The binder covers a short stretch of a bacterial protein, a putative Fe-Mo cluster-binding member of the NifX family. This surface consists of two strands and the loop between them, and it mixes acidic, polar and hydrophobic side chains.

Target sequence: MKIAVTYDRGNVFQHFGQTTQFKIYEVEDQHVISQDVADTNGDGHGALAGFLTRLGVKTLICGGIGAGARNALSEAGIKLYPGVEGNADEAVNSLLSGSLQFDPETQCSHHHEGGEDHDCGHHHHGESCHD

The starting design is a 72-residue minibinder: LQVNYEALARIMVRANKPGKLRRATRLFMRAMRRARNNPVSPKQREIIRLVMEFARTGDKRILREIRRVLAQ

Computed backbone of the complex, before any changes:
Amino acid sequence: MKIAVTYDRGNVFQHFGQTTQFKIYEVEDQHVISQDVADTNGDGHGALAGFLTRLGVKTLICGGIGAGARNALSEAGIKLYPGVEGNADEAVNSLLSGSLQFDPETQCSHHHEGGEDHDCGHHHHGESCHD
Amino acid sequence: LQVNYEALARIMVRANKPGKLRRATRLFMRAMRRARNNPVSPKQREIIRLVMEFARTGDKRILREIRRVLAQ
Repeated sequence: MKIAVTYDRGNVFQHFGQTTQFKIYEVEDQHVISQDVADTNGDGHGALAGFLTRLGVKTLICGGIGAGARNALSEAGIKLYPGVEGNADEAVNSLLSGSLQFDPETQCSHHHEGGEDHDCGHHHHGESCHD
Repeated sequence: LQVNYEALARIMVRANKPGKLRRATRLFMRAMRRARNNPVSPKQREIIRLVMEFARTGDKRILREIRRVLAQ
């Protein structure tokens, strides 16, 4: 099977519709047997879902993603793991081991969620509730 | 394209059914053909040589040699 990651210089890229690359992993028997970087045409999320379908991708790991892109991927039958940060290869290994941290709650009209809030670390003086 | 020849060979030598062994062998040969112009290490070249000989002959004793190379 094939797993794609929105990709930039080793890491999961944070904006699905703006990704210029995917890293494509072919997996057999829970092992990555090959990997390759595929350049996109820079088109919007509908064209990207078609691009992934033509590559035979069944699973996508990404960072932030909007409702339109989520719908296009669902219509293409692509399983989605959004809200992922960090090293792309490590994200794939975590997915295969069942330990991947991702945020399924990214939905229509929301800001990018998950790790970005935690990256702020420290708020202005008494302001703290963002749940 | 980057092929993990050691992972493919491990799938082959761990296959516990003839059908799984045939599938793993086909996957190896396909990946090798797709990456035929890419450089390979001496270890990878030896693995490729042994898998090609296995695919041609069906000699299961070659699987033992593949295991030996993987352990190095």

The site runs from the target's Glu26 to Asp36. The binder meets it with a short strand near its N-terminus and its first two helices. All structures and effects on binding here are computed by a model, not measured. Each round edits the binder and compares the result with the working design, the best so far.

## Round 1: Arg14

Binder Arg14, in the first helix, only grazes the target's His31. What follows from changing arginine 14 to asparagine?

Prediction: The modelled interface improves, and the edit is kept. Asn14 has no lasting contact with the target, so the contacts do not explain the gain.

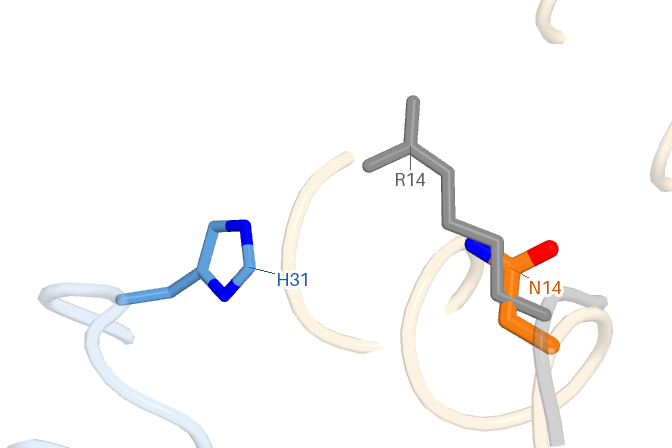
Arginine 14 to asparagine near target His31, with the old side chain in gray, the new one in orange and the target's residues in blue. Dashes in these pictures mark polar contacts in a single prediction; the text follows the consensus of the predictions, so the two can differ.

## Round 2: Ala7

Ala7, also in the first helix, brushes target His31 and Val32. How does alanine 7 to leucine fare?

Prediction: It scores far below the working design and is dropped. The model can no longer place the binder reliably, perhaps because there is too little room for a larger side chain.

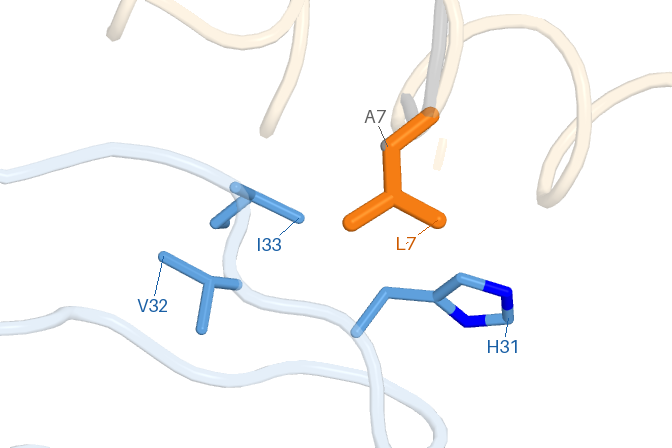
Alanine 7 to leucine, overlaid on the earlier pose, with target His31, Val32 and Ile33.

## Round 3: Leu27

In the second helix, Leu27 rests against target Glu28. What does leucine 27 to asparagine do?

Prediction: The calculation strongly disfavors it, and leucine stays. No dependable pose emerges, which suggests that this version of the binder needs the leucine's nonpolar bulk.

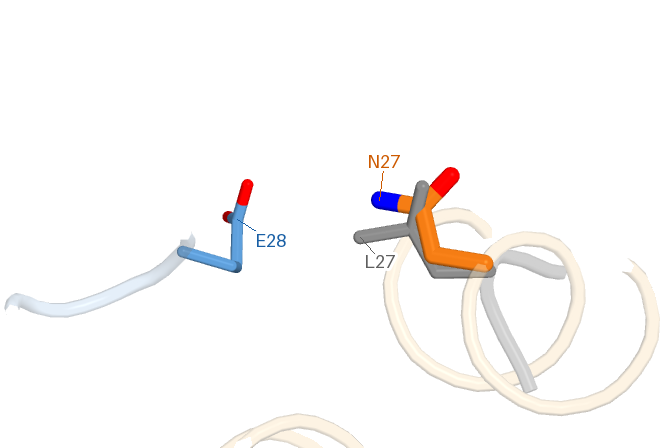
Leucine 27 to asparagine, overlaid on the earlier pose, with target Glu28.

## Round 4: Gln2

Gln2, in the binder's strand, pairs backbone to backbone with target Gln35 and makes a further hydrogen bond to it. Does changing glutamine 2 to methionine matter?

Prediction: Predicted affinity is about the same, and Gln2 remains. Methionine keeps the backbone pairing and loses the other bond, so the main chain seems to be what counts.

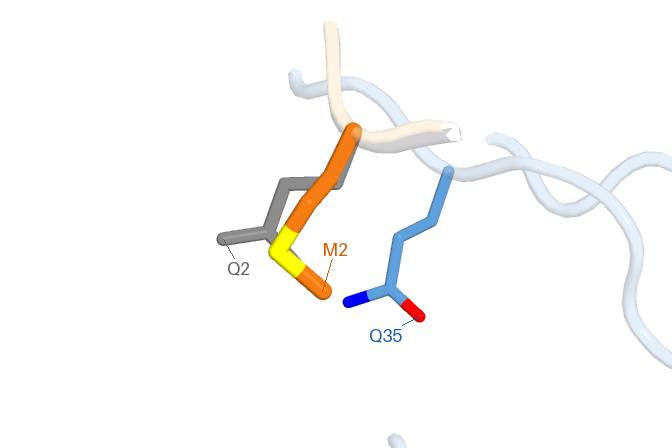
Glutamine 2 to methionine beside target Gln35.

## Round 5: Leu1

Leu1, at the binder's tip, lies against target Asp36 and forms a backbone hydrogen bond with it. What comes of leucine 1 to glutamine?

Prediction: Predicted affinity decreases sharply, so the edit is discarded. Gln1 still touches Asp36 and bonds to target Ser34, but the backbone bond disappears, as does the salt bridge from binder Arg30 to target Glu26. A polar tip may shift how the binder sits.

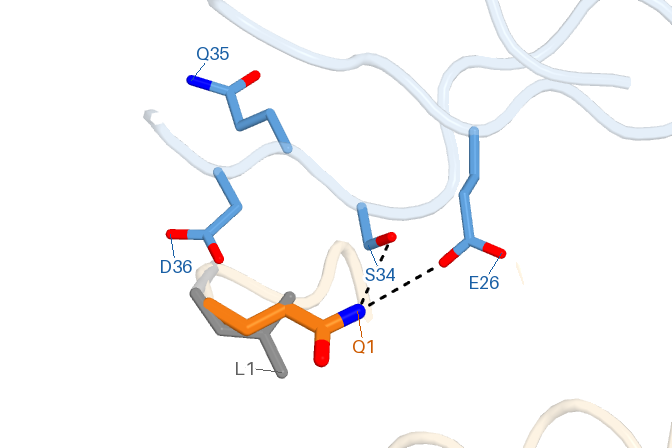
Leucine 1 to glutamine with target Glu26, Ser34, Gln35 and Asp36.

## Round 6: Ala31

Binder Ala31, in the second helix, makes no regular contact with the target. What happens with alanine 31 to leucine?

Prediction: The calculation favors the edit, and it joins the working design. Leu31 reaches target Ile33 and Ser34, probably burying hydrophobic surface that alanine is too short to cover.

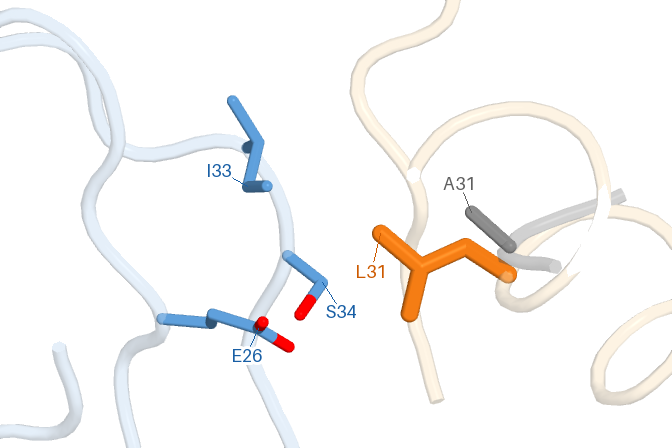
Alanine 31 to leucine with target Glu26, Ile33 and Ser34.

## Round 7: Leu1

Leu1 holds its packing and backbone bond with target Asp36. How does leucine 1 to phenylalanine compare?

Prediction: It scores below the working design and is set aside. The ring lies against target Ser34 and Asp36, without the backbone bond. Binder Ala7, Leu27 and Arg34 gain contacts, while Leu31 loses target Ser34 and Arg23 loses its packing against target Glu28. The ring appears to rearrange the interface to no advantage.

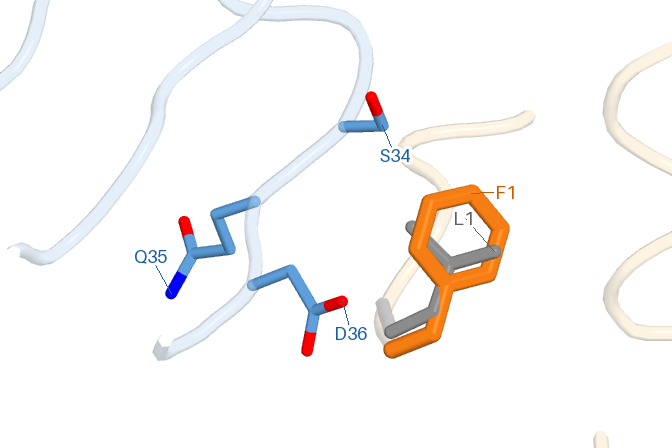
Leucine 1 to phenylalanine with target Ser34, Gln35 and Asp36.

## Round 8: Leu27

Leu27 still leans on target Glu28, now in a binder carrying Leu31. What does leucine 27 to asparagine do here?

Prediction: Predicted affinity increases, and Asn27 is adopted. Its amide hydrogen-bonds to Glu28, a natural pairing with a carboxylate, although binder Arg23 no longer packs against that residue. Only Leu31 distinguishes this design from the one in round 3. One helical turn away, it plausibly supplies the nonpolar anchoring that frees position 27 to be polar.

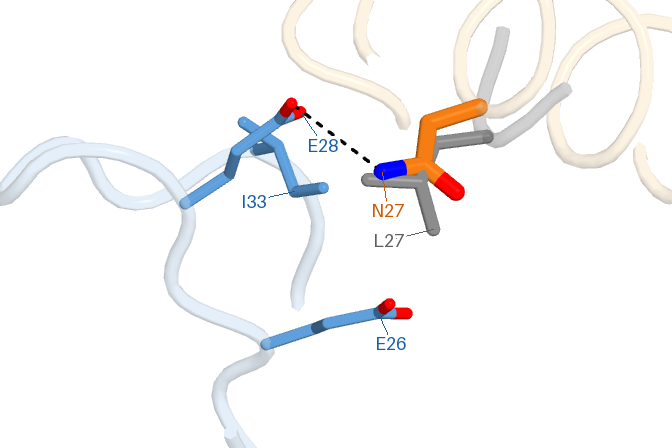
Leucine 27 to asparagine with target Glu26, Glu28 and Ile33.

## Round 9: Asn4

Asn4, in the binder's strand, hydrogen-bonds to the backbone of target Val32. It also pairs its main chain with target Ile33 and nestles against that residue. What is the effect of asparagine 4 to serine?

Prediction: The modelled interface deteriorates severely, and Asn4 stays. The binder's placement becomes uncertain. Serine offers the same backbone, but is probably too short to reproduce the amide's bonding and packing.

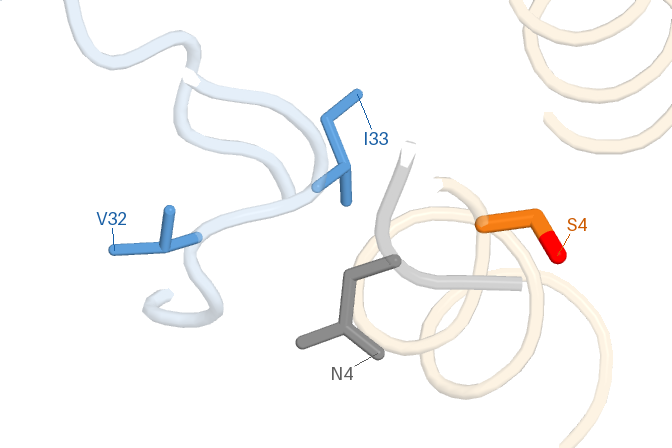
Asparagine 4 to serine, overlaid on the earlier pose, with target Val32 and Ile33.

## Round 10: Val51

Val51 sits in the third helix, away from the target. Does valine 51 to alanine make a difference?

Prediction: The variant scores above the working design and replaces it. Ala51 does not touch the target either. Alanine suits helices better than valine does, so an effect through the binder's fold is possible, though the contacts offer no evidence.

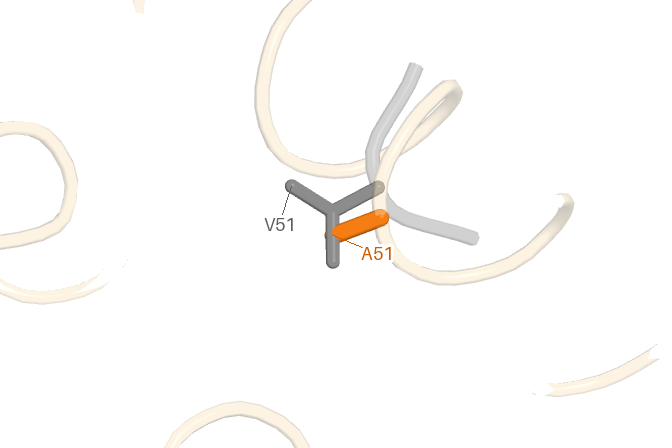
Valine 51 to alanine, with no target residue near enough to be drawn.

## Round 11: Arg30

From the second helix, Arg30 forms a salt bridge with target Glu26. Where does arginine 30 to glutamine lead?

Prediction: Predicted affinity decreases, and arginine is retained. Gln30, shorter and neutral, has no stable target contact, so the lost bridge is the likely cost.

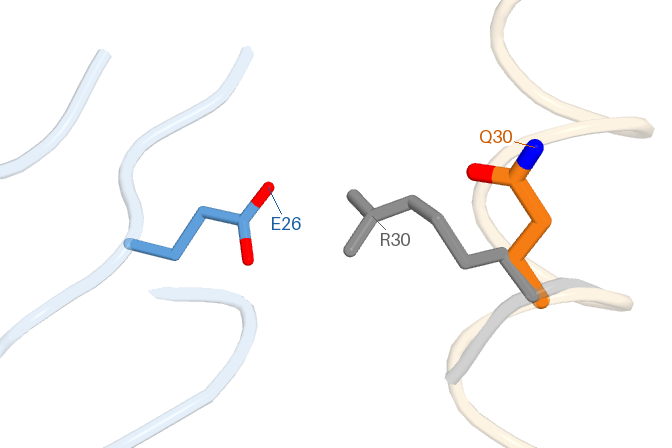
Arginine 30 to glutamine near target Glu26.

## Round 12: Leu8

Leu8, in the first helix, presses against target Ile33. What about leucine 8 to glutamate?

Prediction: This edit is heavily disfavored by the calculation and goes no further. The model finds no convincing docked arrangement. Burying a carboxylate against isoleucine, on an already acidic surface, is probably costly.

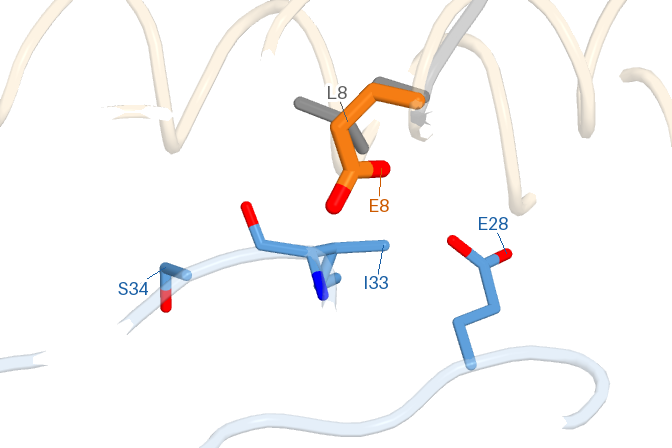
Leucine 8 to glutamate, overlaid on the earlier pose, with target Glu28, Ile33 and Ser34.

## Round 13: Arg30

Arg30 remains paired with target Glu26. How does arginine 30 to lysine, which keeps the charge, perform?

Prediction: Lysine scores below arginine and is not kept. It fails to hold Glu26, although binder Ala7 gains contact with target His31. Charge alone seems insufficient without arginine's reach and broad guanidinium group.

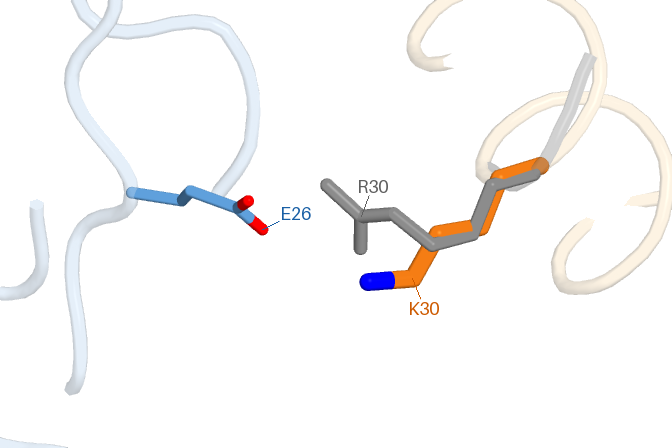
Arginine 30 to lysine near target Glu26.

## Round 14: Arg30

With the same salt bridge to target Glu26 in place, what results from arginine 30 to histidine?

Prediction: The modelled interface deteriorates greatly, and Arg30 stays. His30 makes no sustained target contact. Being short and mostly uncharged fits that loss, but the contacts do not show why it fares worse than glutamine or lysine.

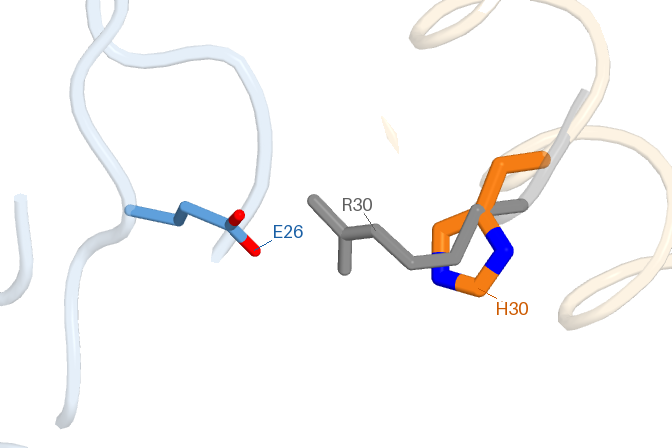
Arginine 30 to histidine near target Glu26.

## Round 15: Leu31

Binder Leu31 covers target Ile33 and Ser34. What does leucine 31 to valine bring?

Prediction: A large decrease in predicted affinity leaves leucine in place. Val31 only skims target Glu26, Ile33 and Ser34. Like alanine, it seems too short to fill the space.

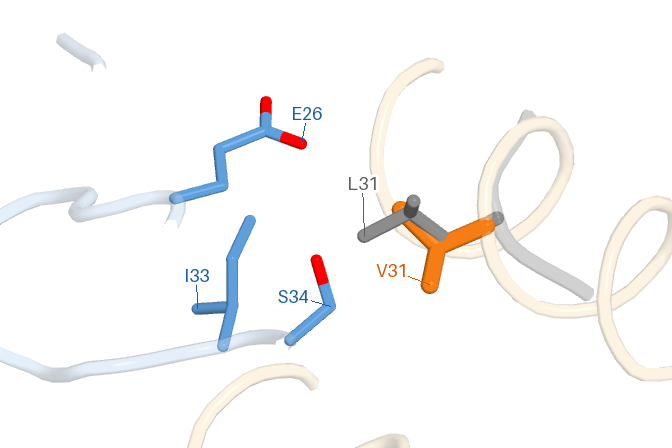
Leucine 31 to valine with target Glu26, Ile33 and Ser34.

## Round 16: Ile11

Ile11, in the first helix, sits against target Glu28, Asp29 and His31 around the loop. How does isoleucine 11 to valine turn out?

Prediction: The two score about level, and Ile11 is retained. Valine touches the same residues, so the extra carbon appears dispensable. Elsewhere, binder Ala7 gains contact with target Ile33, and Lys20 loses its salt bridge to target Asp29.

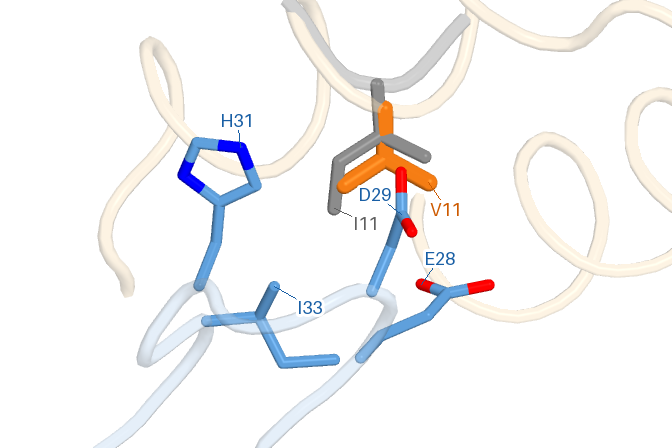
Isoleucine 11 to valine with target Glu28, Asp29, His31 and Ile33.

## Round 17: Leu1

Leu1 still packs against target Asp36, with its backbone bond intact. What follows from leucine 1 to histidine?

Prediction: Histidine is disfavored by the calculation and is not adopted. It preserves both interactions, so the contacts leave the decline unexplained. Taken with glutamine and phenylalanine, it suggests a preference for an aliphatic side chain.

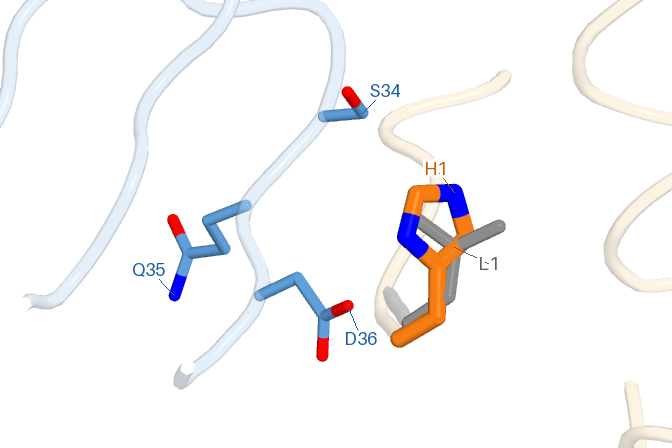
Leucine 1 to histidine with target Ser34, Gln35 and Asp36.

## The final design

The best design comes from round 10 and carries arginine 14 to asparagine, leucine 27 to asparagine, alanine 31 to leucine and valine 51 to alanine. It scores far above the start, with a confidently predicted interface.

Final sequence: LQVNYEALARIMVNANKPGKLRRATRNFMRLMRRARNNPVSPKQREIIRLAMEFARTGDKRILREIRRVLAQ

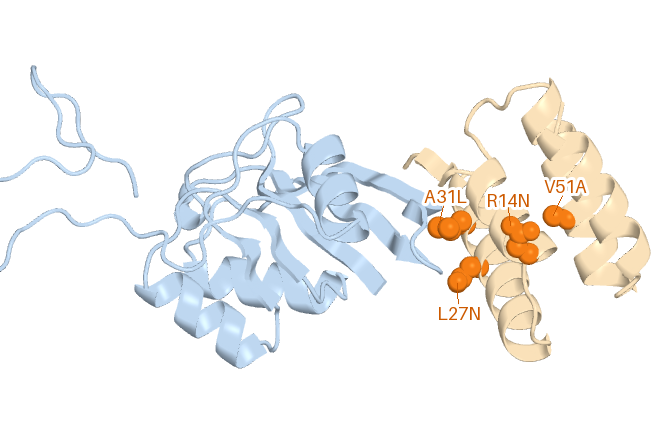
The final complex, with the target in pale blue, the binder in pale orange and the side chains that differ from the start as orange spheres.

## What this target wants

The predictions favor a binder strand paired with target Ile33 and Gln35, with asparagine at position 4 and leucine at position 1. Position 2 tolerates methionine. Around target Ile33, they favor leucines at binder positions 8 and 31, while isoleucine or valine at 11 covers the loop.

For the target's acidic residues, they favor Arg30 opposite Glu26 and Asn27 opposite Glu28, the latter only with Leu31 present. Binder Lys20 also bridges to target Asp29, though it is never edited. Asn14 and Ala51 are favored without lasting target contact.

The calculations argue against bulk at binder position 7, an acid at 8, shorter side chains at 4 or 31, polar or aromatic residues at 1, and every tested substitute for Arg30.